Student: The target is a protein from an Omnitrophica bacterium containing the N-terminal domain of the ATP synthase F1 delta/epsilon subunit. What is its binding site like?

Target sequence: MVNAGRVMRVLILSGREVRYKGEAYQAVLPGLDGEFSVLDFHQPFLYRLRKGIVKIKATEKGRESKVFPLKDGLAGFKGNSLLILS

Starting 63-residue minibinder: MLLKAIQKAYDKYDKKRKKARKKGKKKGYSPEELDARLGAIIIEMGMKIFELMDKYPDEENNN

Folding the sequences together gives this model.
Amino acid sequence: MVNAGRVMRVLILSGREVRYKGEAYQAVLPGLDGEFSVLDFHQPFLYRLRKGIVKIKATEKGRESKVFPLKDGLAGFKGNSLLILS
Amino acid sequence: MLLKAIQKAYDKYDKKRKKARKKGKKKGYSPEELDARLGAIIIEMGMKIFELMDKYPDEENNN
């Protein structure tokens, strides 16, 4: 099959609670200017998130996505890690 | 450990946001001005958390 090792590390915090900690192939985030995708080794960023859904796809070939509703928040990417604060 | 440090930073910046909202009420900031100030605090928090992620390379051994 195809390249199965392309992942980034993801941490999703809601206040003091860890909502997700693990690897992911792709994250789809509700940015202020629209929905956007993040994959492994994305360029560094810090963006505010609007009310919406964070979708986490753990593997490229996996059919399931984990979803995390949020009211607002912050997404940051650095060093192949995605941090979501809500 | 790293996660504990991140949670501590979250609490600190949450207090800063609370103080900014209180100041905005007292000074009569417009909703736009308050949002800008809260946004700056959120960005600062994100930068601090990334700094913590860079600064703890050997948390597994706390000798």
């Amino acid at each position: 099959m195809v390249n199965a090792g392309r992942v980034m590390r993801v941490l999703i915090l809601s206040g003091r609670e860890v909502r997700y900690k693990g690897e992911a192939y792709q994250a789809v985030l509700p940015g202020l200017d629209g929905e956007f995708s993040v994959l492994d080794f994305h360029q560094p960023f810090l963006y505010r998130l609007r009310k919406g859904i964070v979708k986490i796809k753990a593997t490229e070939k996996g059919r399931e996505s984990k979803v995390f509703p949020l009211k607002d928040g912050l997404a940051g990417f650095k060093g192949n890690s995605l941090l979501i604060l809500s | 450990m790293l996660l504990k440090a991140i949670q501590k930073a979250y609490d600190k910046y949450d207090k800063k946001r609370k103080k900014a909202r209180k100041k905005g009420k007292k000074k009569g900031y417009s909703p736009e001005e308050l949002d800008a100030r809260l946004g700056a605090i959120i960005i600062e928090m994100g930068m601090k958390i990334f700094e913590l992620m860079d600064k703890y390379p050997d948390e597994e051994n706390n000798n």

Tutor: The site is mostly beta strand, with several leucines, arginines and lysines, and two binder helices lie against it. All structures and outcomes here come from prediction rather than measurement. Each mutant is compared with the parent sequence, meaning the best binder so far.

Student: What does Glu60Trp do?

Tutor: Predicted binding is improved. The glutamate, on helix 2, has no lasting partner, whereas tryptophan lies against target Arg9, Val10, Leu11 and Lys21. Its broad ring probably suits their hydrocarbon portions. The swap is kept.

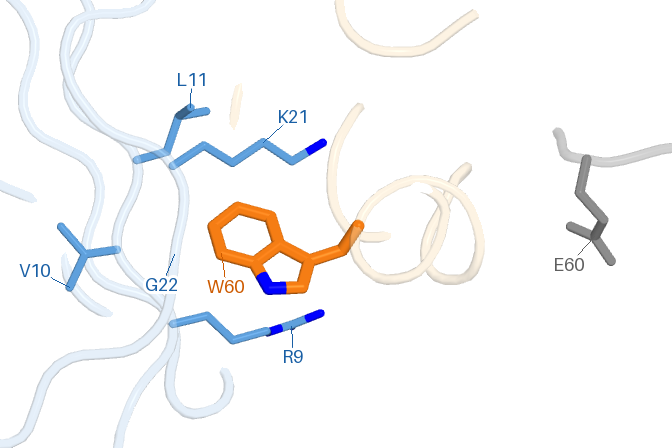
Glu60Trp beside target Arg9, Val10, Leu11 and Lys21, with the old side chain gray, the new orange and the target blue. Here and below, any dashes link polar atoms that lie close in one sampled model; the text follows the consensus of the predictions, so the two can differ.

Student: And Pro57Tyr?

Tutor: This is a far better predicted binder and becomes the parent sequence. Proline only grazes target Arg9 and tyrosine holds no contact, so the benefit may come from relieving proline's strain on helix 2. Binder Met53 gains target Leu11, and binder Trp60 gains a backbone hydrogen bond to target Arg9.

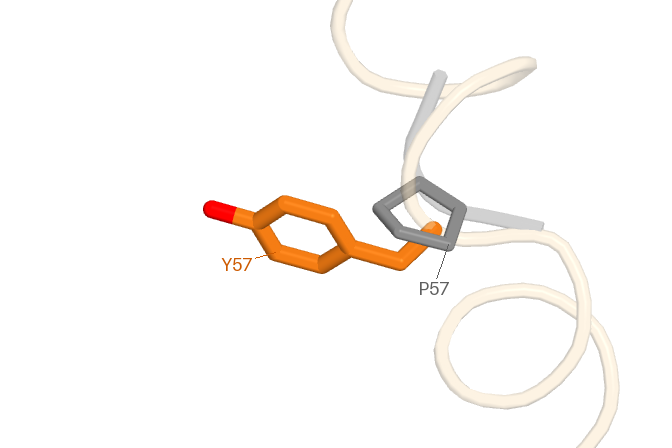
Pro57Tyr, with no target residue near enough to draw.

Student: What about Leu2Phe?

Tutor: Predicted binding is greatly reduced. Unlike leucine, this helix 1 ring reaches target Leu11 and Lys21, but binder Trp60 loses its hydrogen bonds to target Arg9 and Ser81, which may outweigh the gain.

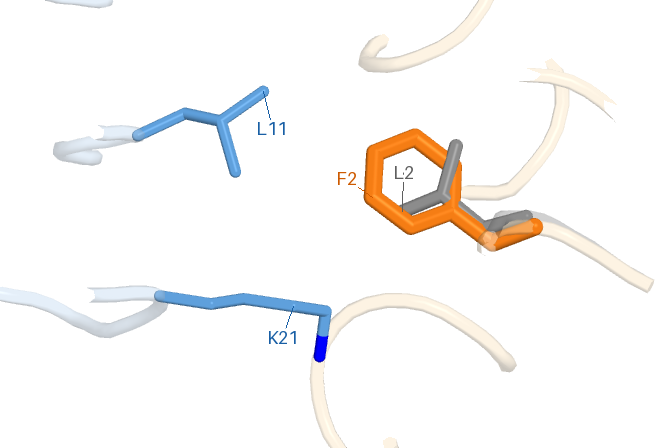
Leu2Phe beside target Leu11 and Lys21.

Student: How does Met45Phe fare?

Tutor: It is computed to be very unfavorable. Both side chains rest on target Leu85 from helix 2, but binder Ile49 loses that leucine and binder Met47 loses target Leu46. The rigid ring may disturb nearby packing.

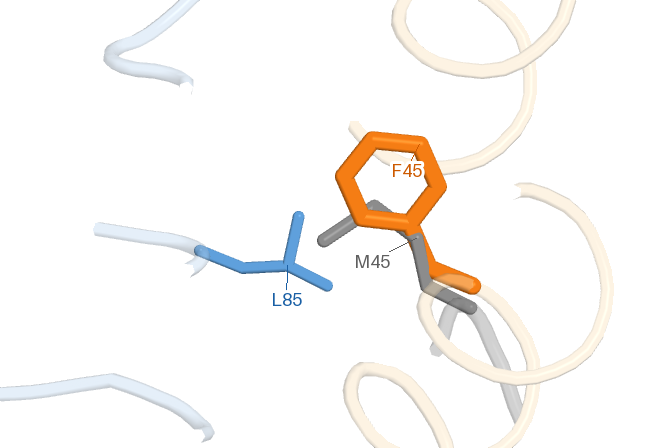
Met45Phe beside target Leu85.

Student: And Trp60Glu?

Tutor: Predicted binding is sharply reduced. Glutamate forms a salt bridge with target Lys21, but the ring's packing and the hydrogen bonds to target Arg9 and Ser81 disappear, and the binder shifts. A charge pair seems a poor substitute.

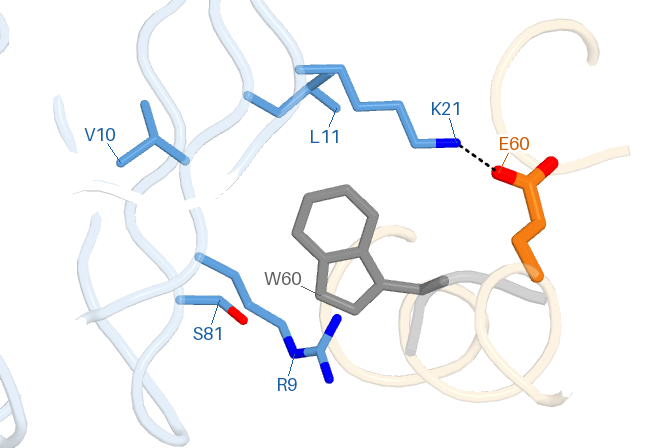
Trp60Glu beside target Arg9, Leu11, Lys21 and Ser81.

Student: What happens with Asp11Arg?

Tutor: It is a poorer predicted binder. The helix 1 aspartate forms a salt bridge with Arg16 in a target loop. Arginine still touches that residue, but the like charges probably repel.

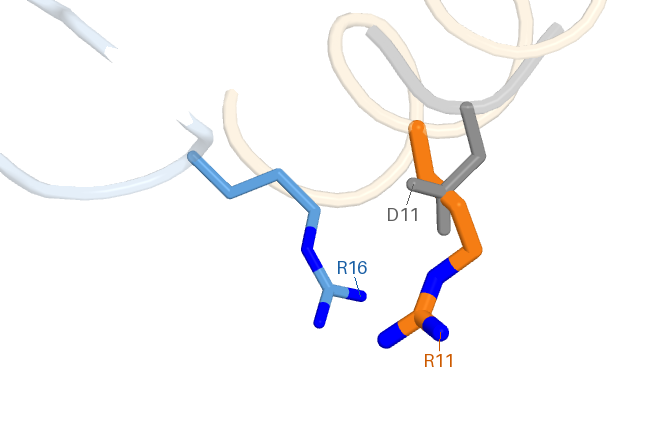
Asp11Arg beside target Arg16.

Student: And Gln7Arg + Tyr10Asn + Gly46Ala?

Tutor: Predicted binding is reduced. Binder position 7 loses its hydrogen bond to the backbone of target Arg16. Position 10 trades ring packing on target Gly15 and Arg16 for a hydrogen bond to the glycine's backbone, while the new alanine only brushes the target's leucines. No swap can be blamed individually.

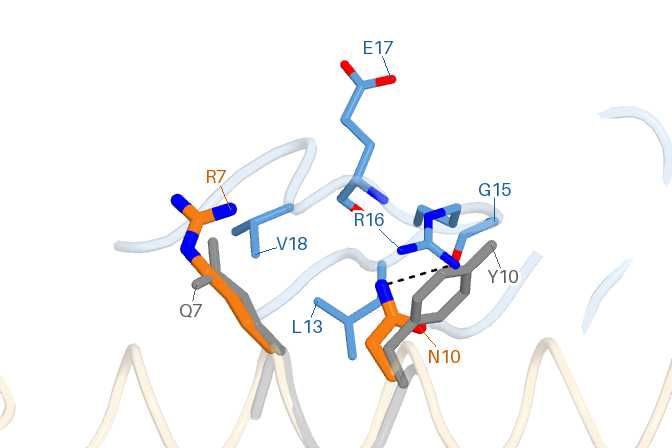
Tyr10Asn and Gln7Arg beside target Gly15, Arg16 and Val18.

Student: What of Gln7Phe + Phe50Trp + Asp54Pro?

Tutor: Together they are computed to be highly unfavorable. Position 7 loses its hydrogen bond, position 50 loses target Leu83, and position 54 loses its salt bridge to target Lys78. The binder moves, and proline may distort helix 2, though the effects cannot be separated.

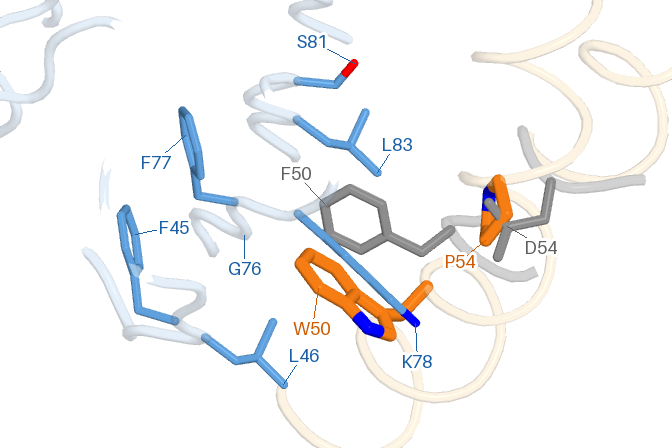
Phe50Trp and Asp54Pro beside target Gly76, Phe77, Lys78 and Leu83.

Student: And Asp54Tyr?

Tutor: This is a much poorer predicted binder. It cannot be placed reliably on the target, so its contacts are unknown. Removing the charge that pairs with target Lys78 is a plausible cause.

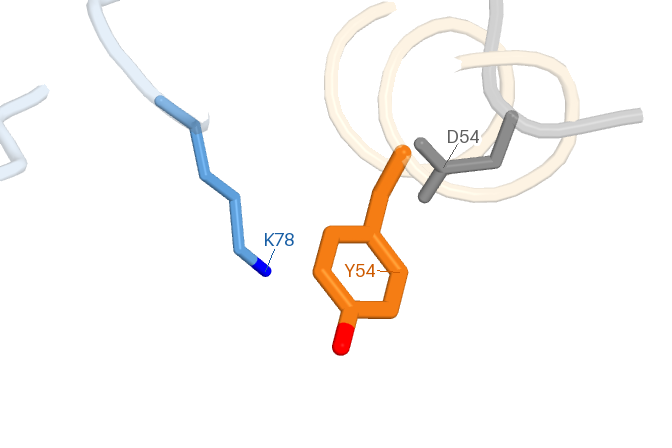
Asp54Tyr beside target Lys78.

Student: What does Phe50Tyr do?

Tutor: Predicted binding is greatly reduced. Phenylalanine sits against target Gly76, Phe77, Lys78 and Leu83. Tyrosine adds hydrogen bonds to the target backbone at Phe45, Gly76 and Phe77, but loses the leucine. Those bonds may not repay the cost of burying a hydroxyl.

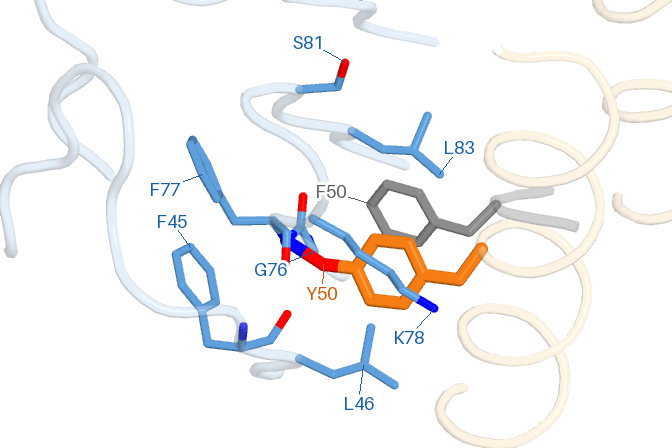
Phe50Tyr beside target Phe45, Gly76, Phe77 and Leu83.

Student: And Phe50Asp?

Tutor: It is computed to be strongly unfavorable. No dependable binding arrangement emerges, perhaps because a small, charged side chain cannot replace the ring's nonpolar packing.

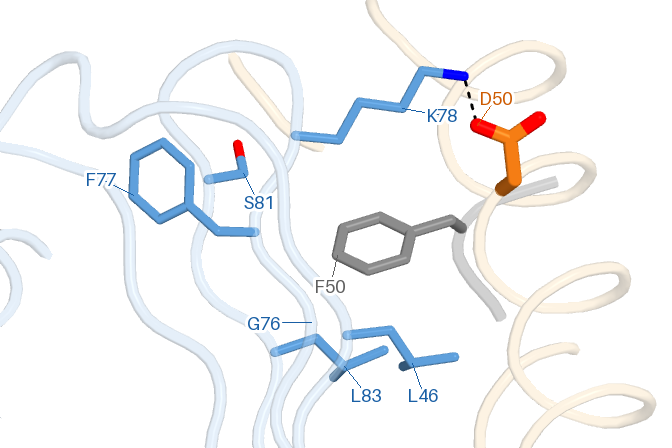
Phe50Asp beside target Gly76, Phe77, Lys78 and Leu83.

Student: How about Tyr10Glu + Asp11Leu + Met53Arg?

Tutor: The mutant is a far poorer predicted binder, and its placement is uncertain. The swaps remove the ring on target Gly15 and Arg16, the acid paired with that arginine, and the methionine on target Leu11. Any of these could matter.

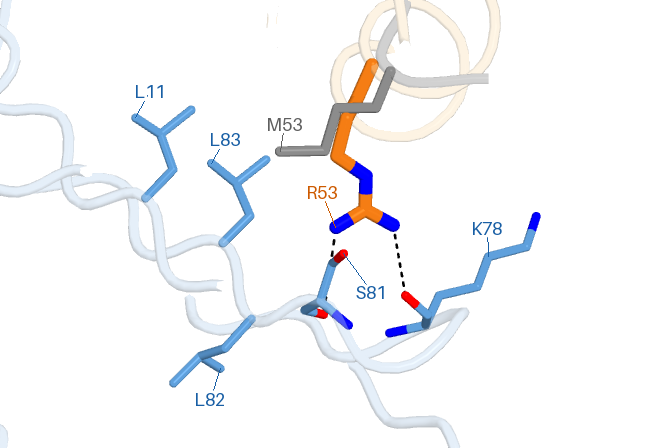
Met53Arg beside target Leu11, Ser81 and Leu83.

Student: And Asn63Tyr?

Tutor: Predicted binding is much reduced. At the binder's tail, a backbone hydrogen bond to target Lys21 gives way to packing. Some contacts on both helices also vanish, but the local change hardly explains so large an effect.

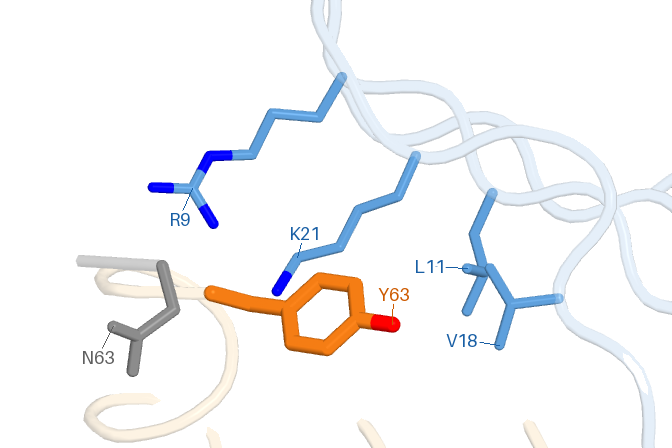
Asn63Tyr beside target Arg9, Leu11, Val18 and Lys21.

Student: What about Trp60Asp?

Tutor: This swap is computed to be very unfavorable. Aspartate merely skims target Lys21 and seems too short and polar to cover the patch that tryptophan occupies.

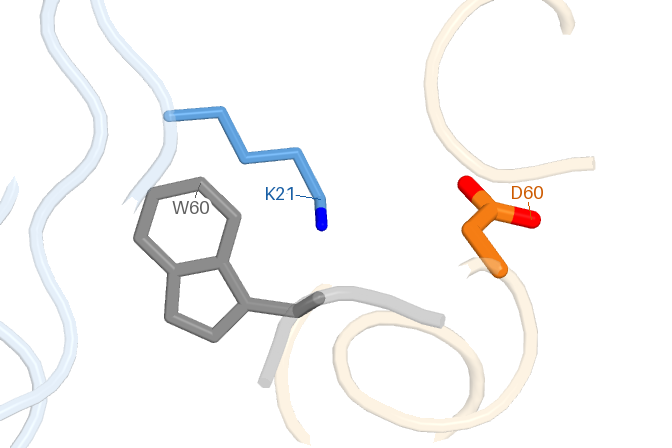
Trp60Asp beside target Lys21.

Student: And Trp60Pro?

Tutor: It gives a much poorer predicted binder. Proline retains none of tryptophan's contacts with target Arg9, Leu11, Lys21 and Ser81, again suggesting that the large ring matters.

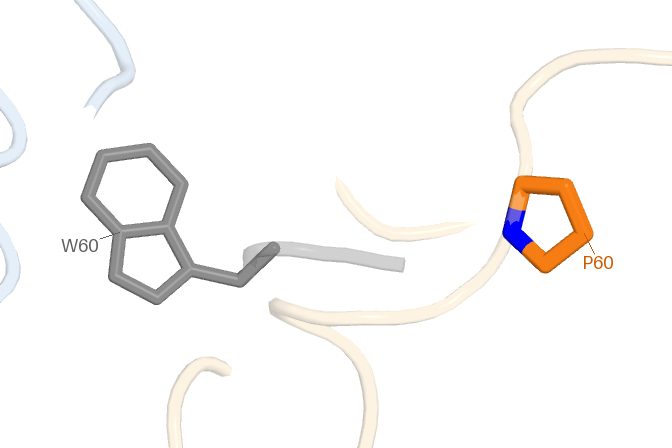
Trp60Pro, with no target residue near enough to draw.

Student: How does Phe50Val fare?

Tutor: Predicted binding is sharply reduced, and the complex has no trustworthy model. Valine is nonpolar but probably too short to span target Gly76, Phe77, Lys78 and Leu83 as phenylalanine does.

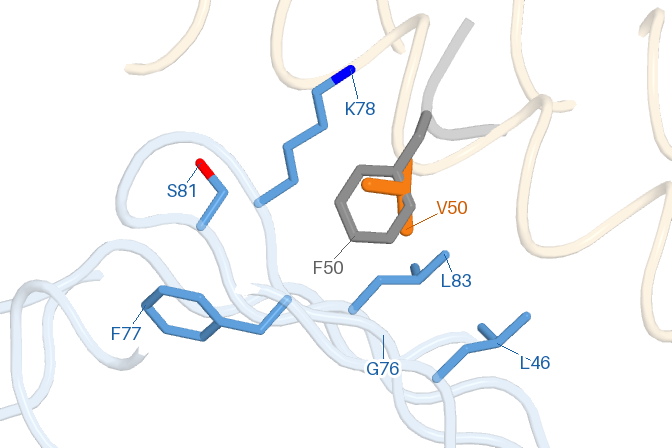
Phe50Val beside target Gly76, Phe77, Lys78 and Leu83.

Student: And Tyr10His + Ile42Glu + Asn61Lys?

Tutor: The combination is computed to be highly unfavorable. Histidine keeps tyrosine's contacts, and position 61 loses only a faint touch on target Arg9. Position 42, formerly against target Gly73 and Leu74, now puts a charge against target Leu74 and Leu85. That is a plausible cost, though it is not isolated.

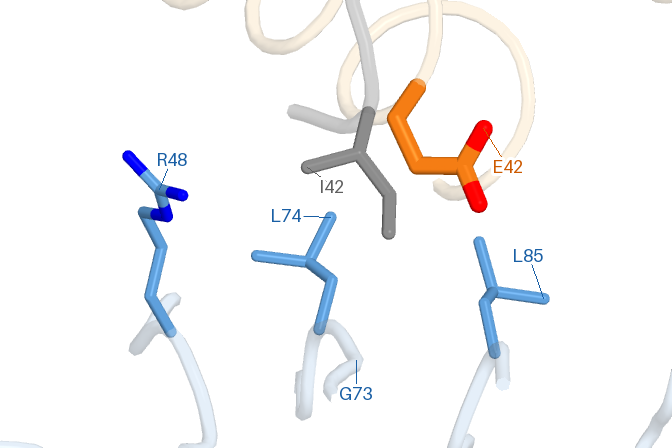
Ile42Glu beside target Gly73, Leu74 and Leu85.

Student: What about Leu2Phe + Met45Tyr + Gly46Ala?

Tutor: Predicted binding is improved, and all three swaps are kept. Phenylalanine adds contact with target Leu11 and Lys21, tyrosine takes methionine's place on target Leu85, and alanine, like glycine, only grazes target Leu74, Leu83 and Leu85. Binder Ile43 gains target Leu46, and binder Ile49 trades target Leu85 for Leu13. Since Leu2Phe alone is computed to be very unfavorable, context seems to matter, and no single swap earns the credit.

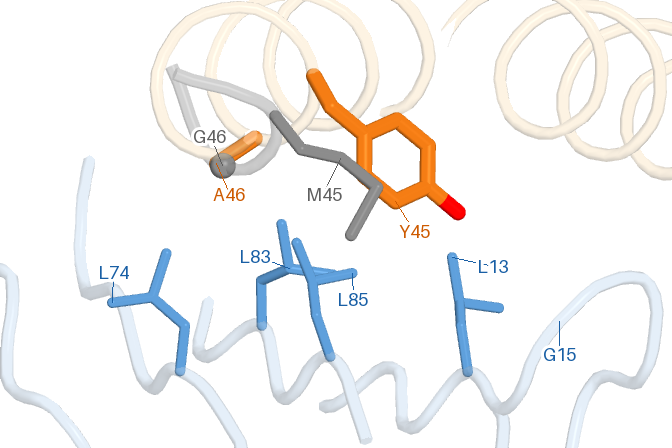
Met45Tyr and Gly46Ala beside target Leu74, Leu83 and Leu85.

Student: Which design is best overall?

Tutor: The one carrying Leu2Phe + Met45Tyr + Gly46Ala + Pro57Tyr + Glu60Trp. It is a far better predicted binder than the start, with a confidently modelled interface.

Its sequence: MFLKAIQKAYDKYDKKRKKARKKGKKKGYSPEELDARLGAIIIEYAMKIFELMDKYYDEWNNN

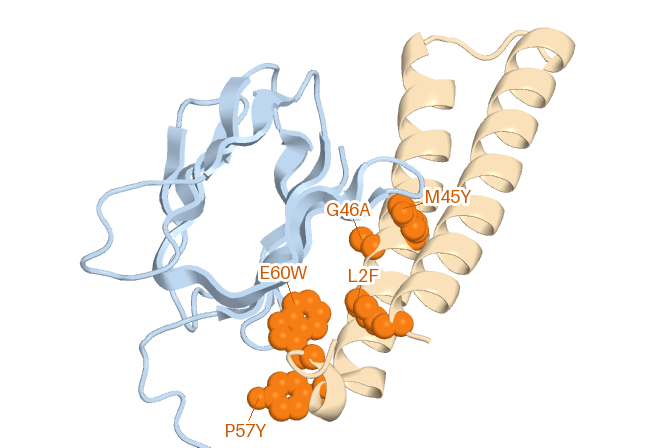
The final complex, with the target pale blue, the binder pale orange and side chains changed from the start as orange spheres.

Student: So what does this target want from a binder?

Tutor: The predictions favor nonpolar packing on the target's leucines from binder Ile42, Ile43, Ile49 and Met53. They favor phenylalanine at binder position 50, against target Gly76 through Lys78, and tryptophan at 60, over target Arg9, Leu11 and Lys21. Tyrosine is preferred to proline at 57, while binder Phe2, Tyr45 and Ala46 are supported only as a set.

Around that core, they favor binder Gln7 for hydrogen bonding, Tyr10 for packing and Asp11 for charge pairing, all with target Arg16. They also favor keeping binder Asp54, whose partner changes from target Lys78 to Arg9 in the final design. They disfavor a positive charge at binder position 11, a smaller or more polar side chain at 50, and an acid or proline at 60.